Substitutions in a nanobody against a TonB C-terminal domain-containing protein

The target was a TonB C-terminal domain-containing protein from Alcaligenaceae, possibly a single domain of it. Its site combined a helix face, a neighbouring strand and nearby loop residues. All structures and binding effects described here were computed, and none was measured at the bench.

Target sequence: MIKTIATTTLLVAFLGINVAHADTDKNHEQLNQTILECAHAKLHFAYRQDNLKAHYEVLVDDKLQASDAQITHPSGEKAFDQAVIKALKDCPKYPEALRNSRFNGVFKYTR

Starting nanobody (VHH) sequence: DVQLVESGGGLVNPGGSLRLSCAASGRLSSNSWIGWFRQAPGKEREFVVAISREGLILDAVSLEGRFTISRDNAKNTVYLQINSLRPEDTAVYYCASADLGSGLNLYSPDQYDYWGQGTLVTVSS

Predicted structure:
């Protein structure tokens, strides 16, 4: 069944409806983590509030850089929201899957 | 070199709340993440939420809103607040630590180097 070619690959395509749905969710989660890792080194802010959650949208251009980054739902602390926007713009390279596309994600922080 | 000890599990009623603790001993690097996983009987370990040393949070989309992570850096302890508990939340809850590296998948249990023994949460049905 799948193992002949996919001793690596066909692990991928092959389980029922729940697996396909989970793969879609995992792709978004993996992209969110990749963006968080890239921005993590660029994110600087003073610790002021707990449980900050900023929703953002980033547009990724042909060079895998942010052409635009905006907060779509603010966290309640403007300094955090501005730090998130700056970190997204300072990320030097976005994942190939996001070339010429937009991504909606969330940054969450607690002190 | 890092040891993790979970506590705070127990029997709770549906709709209730519980706070789990993960006490770390040993030296965590500035790049460390502490994550919570859970394993229901007969199921695989499932990622719940993780927090970096700087306070950044990565959580599972399917569990958003009911699981809140926090930390007390002075006690080297991470907490998991579980609200609106449901029978489906019954599981052994584990904390684990991983050092962040390029391409690290924090959702995957195999990326975590150190694990606690687990604490059982039972939500009555």
């Amino acid at each position: 069944m799948i193992k002949t070619i996919a001793t690596t690959t066909l692990l991928v395509a092959f389980l029922g409806i729940n697996v396909a749905h989970a793969d879609t969710d995992k792709n978004h989660e993996q992209l969110n983590q990749t963006i968080l890792e890239c921005a993590h080194a660029k994110l600087h802010f003073a610790y002021r509030q707990d449980n900050l959650k900023a929703h953002y949208e980033v547009l990724v251009d042909d060079k895998l850089q942010a052409s635009d980054a905006q907060i779509t739902h603010p966290s309640g602390e403007k300094a955090f929201d501005q730090a998130v926007i700056k970190a997204l713009k300072d990320c030097p390279k976005y994942p190939e899957a996001l070339r010429n596309s937009r991504f909606n994600g969330v940054f969450k922080y607690t002190r | 070199d890092v040891q993790l000890v979970e506590s705070g599990g127990g029997l709770v009623n549906p709709g209730g709340s519980l706070r789990l603790s993960c006490a770390a001993s040993g030296r965590l690097s500035s790049n460390s993440w502490i994550g919570w996983f859970r394993q229901a009987p007969g199921k695989e370990r499932e990622f719940v939420v993780a927090i970096s040393r700087e306070g950044l949070i990565l959580d599972a989309v399917s569990l958003e809103g009911r699981f809140t992570i926090s930390r007390d850096n002075a006690k080297n302890t991470v907490y998991l607040q579980i609200n609106s508990l449901r029978p489906e939340d019954t599981a052994v809850y584990y904390c684990a630590s991983a050092d962040l590296g390029s391409g690290l998948n924090l959702y995957s249990p195999d990326q975590y180097d150190y694990w606690g023994q687990g604490t059982l949460v039972t939500v009555s049905s």

Residues were numbered sequentially along each chain, without an antibody scheme. In the starting model, Gly55 and Ile57 of the binder's CDR2 loop made backbone hydrogen bonds with Thr110 and Lys108 of the target strand, while CDR3 lay against Glu29, Gln33 and Glu37 of the target helix. Each variant was made from the best design so far, the parent sequence, and compared with it.

1. The substitutions L100E, G103I and Y107L were together predicted to impair binding. In the parent's CDR3, Leu100 rested on target Glu37, Gly103 grazed it, and Tyr107 hydrogen-bonded to the backbone of target Glu29. The variant could not be placed reliably. Repulsion between glutamates, crowding or loss of the tyrosine hydroxyl could each have contributed.

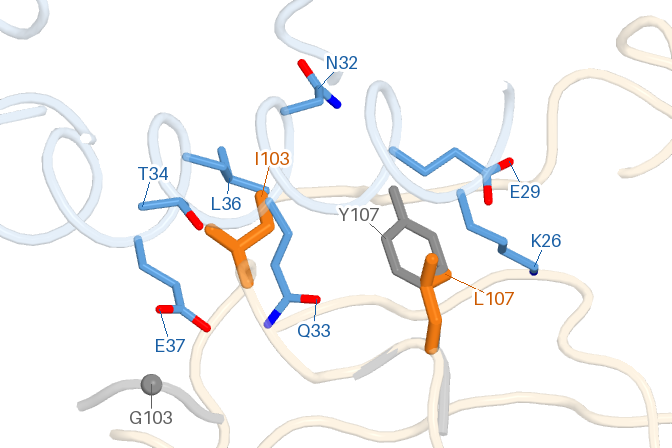
Y107L and G103I laid onto the parent's pose, with old side chains gray, new ones orange and target residues, including Glu29, Gln33 and Glu37, blue. Only one of the repeated predictions is pictured each time, with dashes for its possible hydrogen bonds; the discussion ignores those that don't recur across predictions.

2. L106D gave a poorer predicted binder. Binder Leu106 had packed against target Gln33 and hydrogen-bonded to it through its backbone. No dependable complex emerged, perhaps because a short, charged aspartate offers less packing surface and is costly to shield from water.

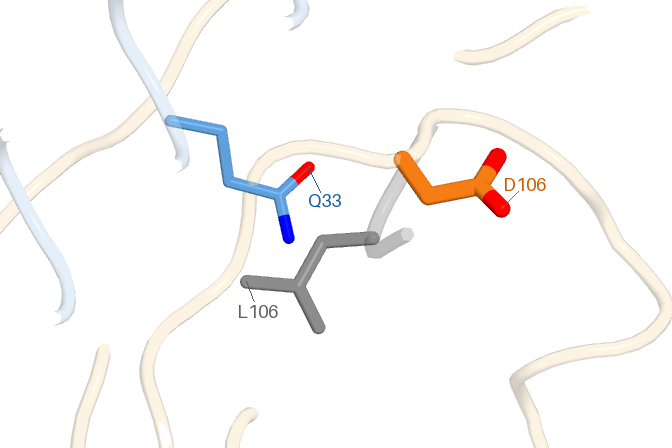
L106D on the parent's pose, beside target Gln33.

3. With G103R, the nanobody was predicted to bind worse. Binder Gly103 lay at the edge of target Glu37, so a salt bridge was conceivable, but the variant's placement was uncertain. The loop may have needed glycine's small size or backbone freedom more than a complementary charge.

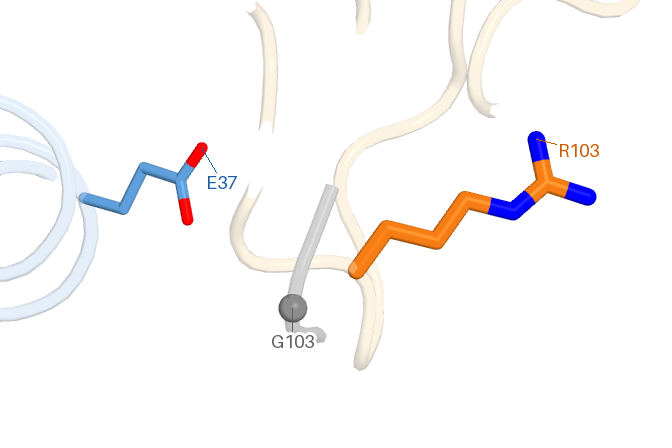
G103R near target Glu37.

4. Combining L56F, L100F and Y107L was predicted to be deleterious. Binder Leu56 had nestled among target Leu36, His40, Leu43 and Tyr109, spanning helix and strand. Phenylalanine may have fitted poorly there, although the two CDR3 substitutions and an unreliable model left the cause open.

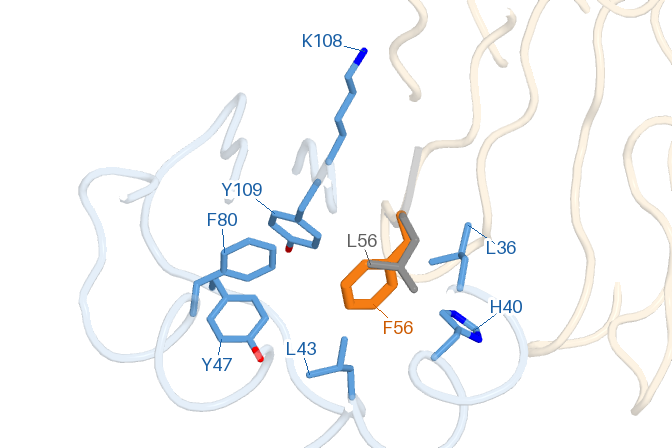
L56F among target Leu36, His40, Leu43 and Tyr109.

5. D59Y with L100R was predicted to diminish binding. Binder Asp59 had formed a salt bridge with target Lys108, which tyrosine could not reproduce. Any attraction between the new arginine and target Glu37 apparently failed to compensate, and no convincing complex was found.

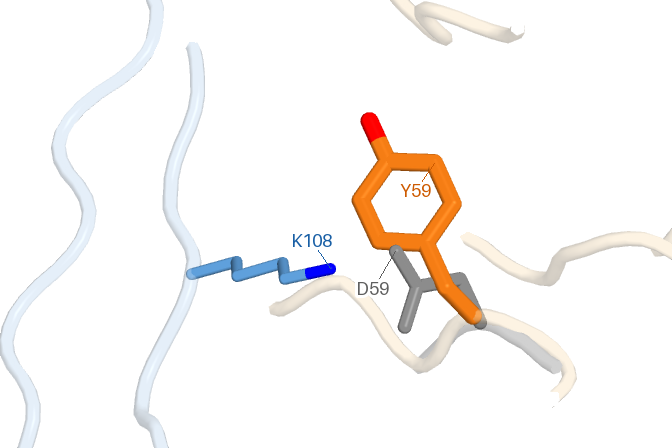
D59Y on the parent's pose, beside target Lys108.

6. The variant carrying L56W, L104F and Y107N was predicted to bind worse. It had no trustworthy placement. Tryptophan may have overfilled the space around binder Leu56, and asparagine lacked the ring that Tyr107 had laid against target Glu29 and Gln33. Binder Leu104 had bonded to Gln33 through its backbone, leaving its side chain's role unclear.

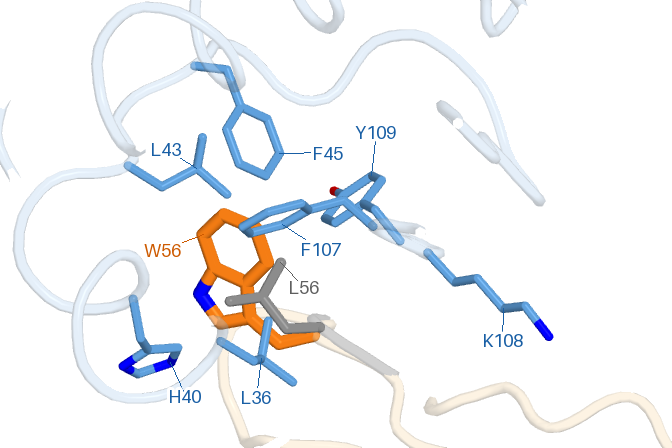
L56W on the parent's pose, among target Leu36, His40, Phe107 and Tyr109.

7. Pairing I57Y with L106S produced a poorer predicted binder. Binder Ile57 had lain along target Lys108, Tyr109 and Thr110, and binder Leu106 against target Gln33. The new contacts were unresolved, but losing a strand-favoring isoleucine or the leucine's packing surface was a plausible cost.

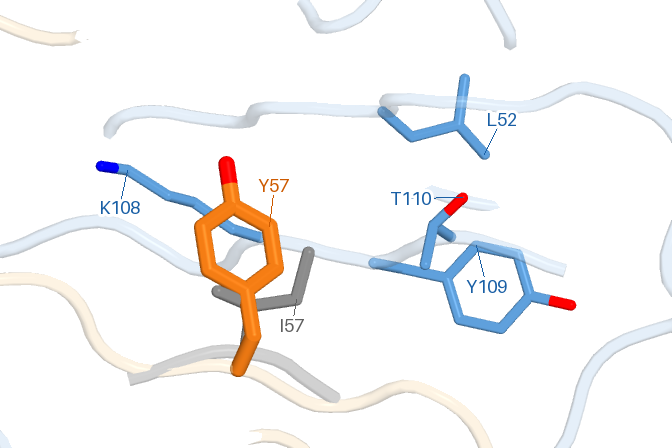
I57Y on the parent's pose, along target Lys108, Tyr109 and Thr110.

8. L56E, L100Y and G101H were jointly predicted to impair binding. The complex was poorly defined. Glutamate would have brought a charge into the largely nonpolar surroundings of binder Leu56, while the other substitutions added bulk near target Glu37.

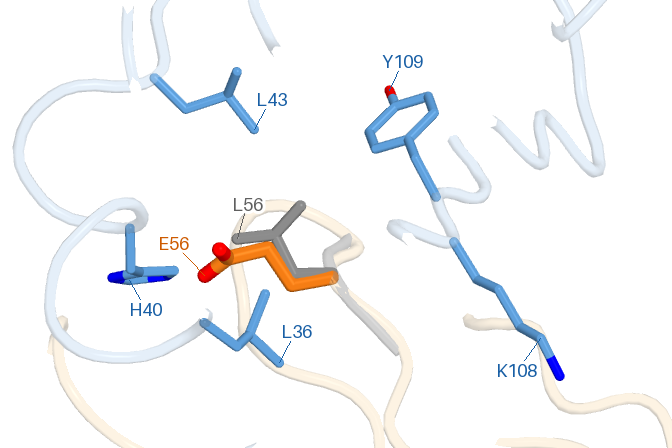
L56E on the parent's pose, among target Leu36, His40, Leu43 and Tyr109.

9. S102P was predicted to improve binding. Neither serine nor proline at this CDR3 position touched the target consistently. Elsewhere, binder Tyr107 gained a hydrogen bond to target Asn32, and binder Val61 met target His28 but lost its backbone bond to Glu29. Some CDR2 packing also disappeared. Proline may have acted indirectly, by restricting the loop's shape. This variant became the parent sequence.

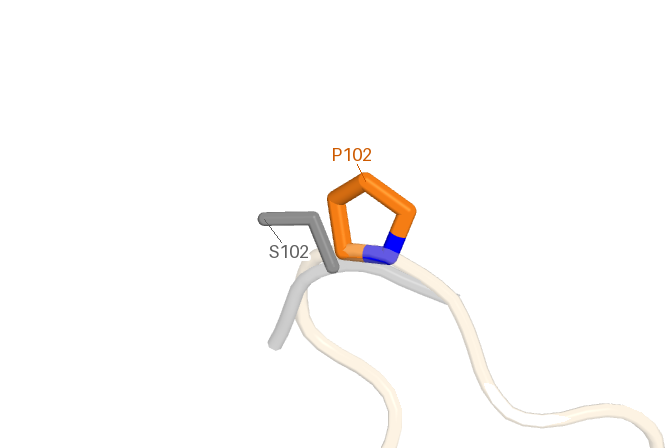
S102P, with the earlier binder laid onto the new pose and no target residue close enough to draw.

10. The I51R, D59R and G103D variant was predicted to bind far worse. No reliable arrangement was obtained. Binder Ile51 had only brushed target Thr110, whereas the other two substitutions would have set like charges beside target Lys108 and Glu37, a possible source of repulsion.

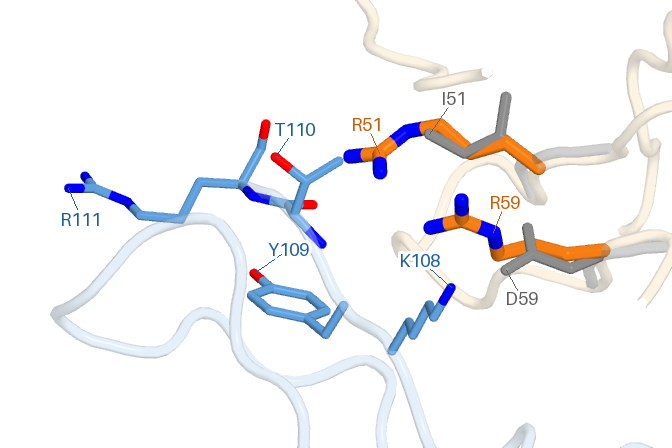
D59R and I51R on the parent's pose, near target Lys108, Thr110 and Arg111.

11. W33V with E54K was predicted to boost binding greatly. Binder Glu54 had scarcely reached target Tyr109 and Thr110, but Lys54 packed against target His40 and hydrogen-bonded to the backbones of His40 and Leu43. Lysine's ammonium group plausibly suited exposed carbonyls at the helix end. Binder Ser30 and Ser52 also gained hydrogen bonds to His40, while Val33 gave up the tryptophan's contact with target Leu36. Neither substitution was tested alone, and both were carried forward.

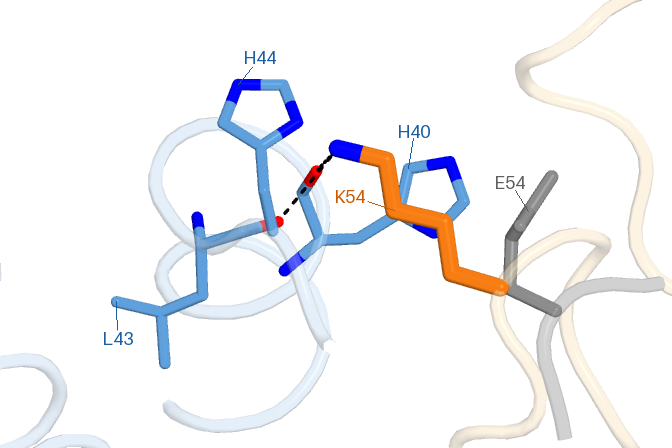
E54K beside target His40, Leu43 and His44.

12. L58H made a much poorer predicted binder. Binder Leu58 had rested against target Asn32 and Leu36, and the variant lacked a credible placement. A polar, rigid imidazole probably suited this patch of helix less well than an aliphatic side chain.

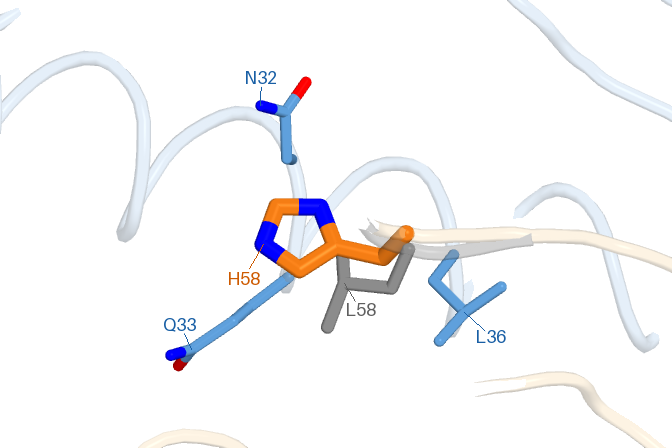
L58H near target Asn32, Gln33 and Leu36.

13. D113A was predicted to be roughly neutral. Neither side chain at this CDR3 position made a lasting target contact, although binder Lys54 lost its bond to the backbone of target Leu43. The parent sequence was kept.

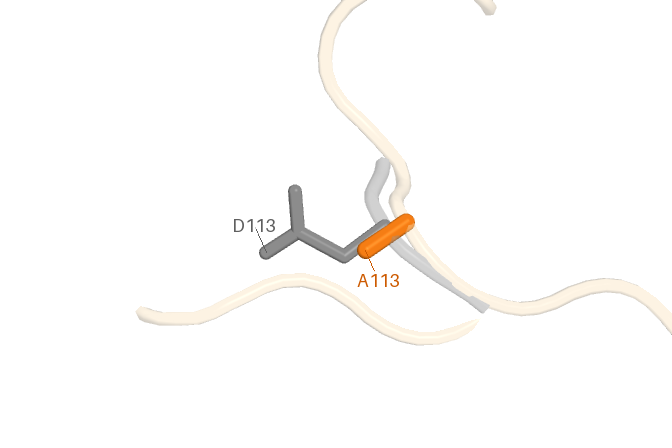
D113A, with no target residue within drawing range.

14. Together, N31F, S52I and D59N were predicted to be strongly deleterious. Binder Asn31 had skimmed target His40, and binder Ser52 had hydrogen-bonded to it. The variant, which could not be positioned with confidence, lacked both that serine's hydroxyl and the charge that paired with target Lys108. Either loss, or the added bulk, could have mattered.

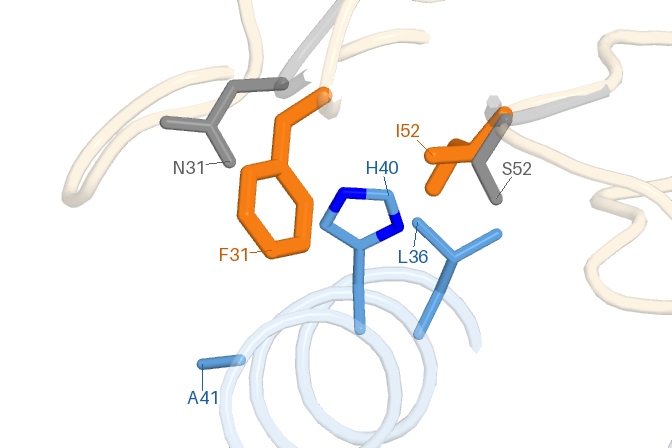
N31F and S52I on the parent's pose, near target Leu36, His40 and Ala41.

15. R53S, L104V and D113A yielded a better predicted binder. Binder position 53 still only grazed target His40, Val104 kept the backbone bond to target Gln33, and Ala113 made no steady contact. Binder Tyr107 regained its hydrogen bond to target Asn32. The neutral result for D113A alone pointed toward the other two substitutions, but their contacts did not explain the gain. All three entered the parent sequence.

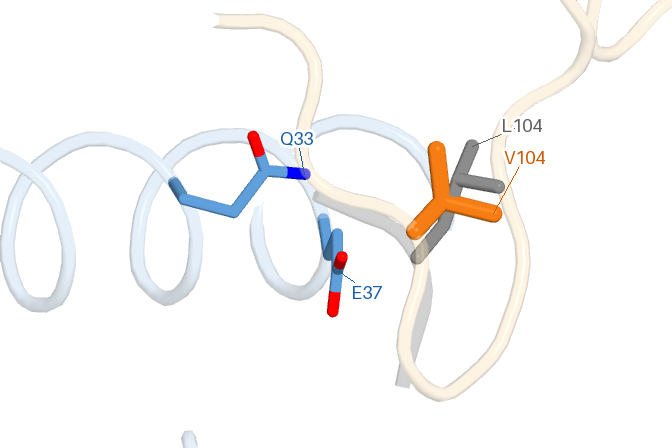
L104V beside target Gln33 and Glu37.

16. K54F plus I57R was predicted to diminish binding sharply. Binder Phe54 still touched target His40 but could not make lysine's hydrogen bonds to the target backbone. Binder Arg57 preserved the strand pairing while bringing a positive charge close to target Lys108. Both effects probably hurt, despite new packing between binder Ile51 and target Thr110.

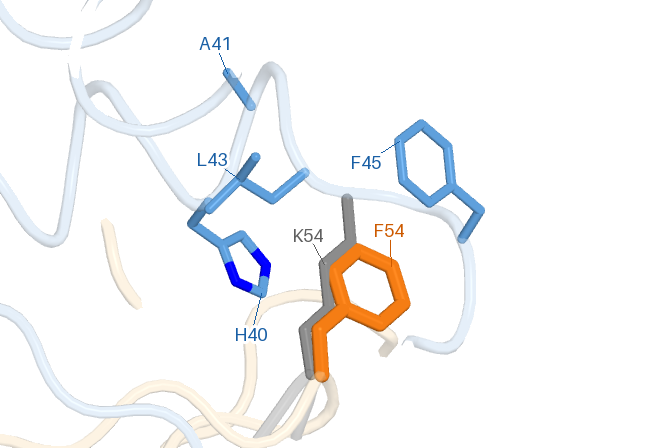
K54F near target His40, Ala41, Leu43 and Phe45.

17. With I57E and L106I, the nanobody was predicted to bind much worse. Binder Glu57 hydrogen-bonded to target Thr110 but lost the backbone pairing with target Lys108, and binder Leu56, Asp59 and Val61 each lost packing. Binder Ile106 kept leucine's contacts with target Gln33, so disturbed strand pairing seemed the likelier cause, though it was not isolated.

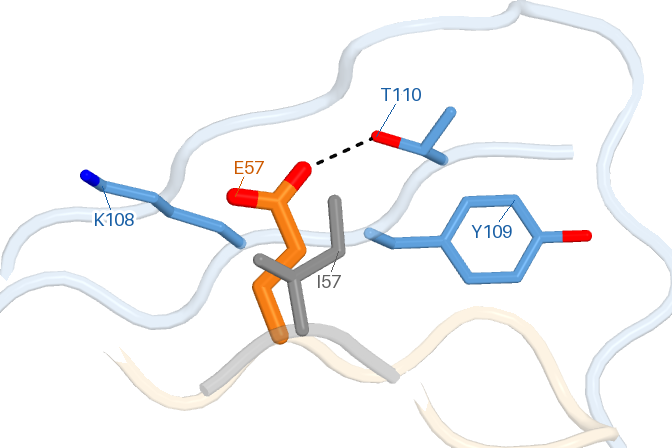
I57E along target Lys108, Tyr109 and Thr110.

The best design was variant 15, carrying W33V, R53S, E54K, S102P, L104V and D113A. It was predicted to bind far better than the starting nanobody, and its interface was modelled with confidence.

Final sequence: DVQLVESGGGLVNPGGSLRLSCAASGRLSSNSVIGWFRQAPGKEREFVVAISSKGLILDAVSLEGRFTISRDNAKNTVYLQINSLRPEDTAVYYCASADLGPGVNLYSPDQYAYWGQGTLVTVSS

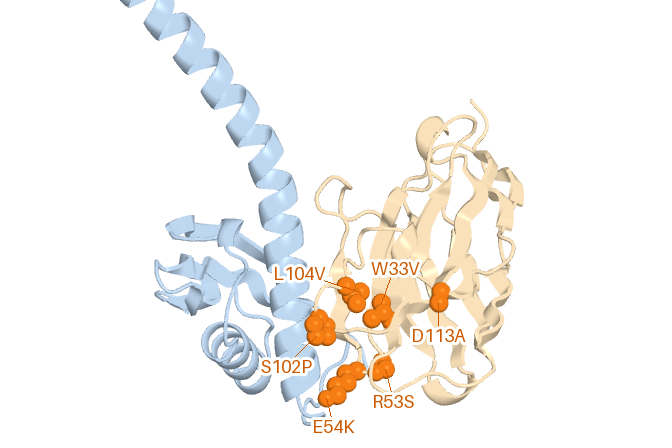
The final complex, with the target pale blue, the binder pale orange and side chains that differ from the start as orange spheres.

Overall, the predictions favored a CDR2 that bridged the target's strand and helix. Binder Gly55 and Ile57 paired with the strand, aliphatic Leu56 and Leu58 covered the helix, acidic Asp59 met target Lys108, and framework Arg71 held target Arg111. Around target His40, they favored hydrogen-bonding groups: binder Lys54 (introduced alongside Val33), Ser52 and the backbone of Ser30. In CDR3, they favored proline at 102, glycine at 103, backbone bonds from 104 and 106 to target Gln33, leucine at 106 and tyrosine at 107.

The predictions argued most directly against histidine at binder position 58, arginine at 103 and aspartate at 106. Combined substitutions also suggested avoiding aromatic or acidic residues at 56, charge at 57, and loss of the lysine at 54 or the acid at 59.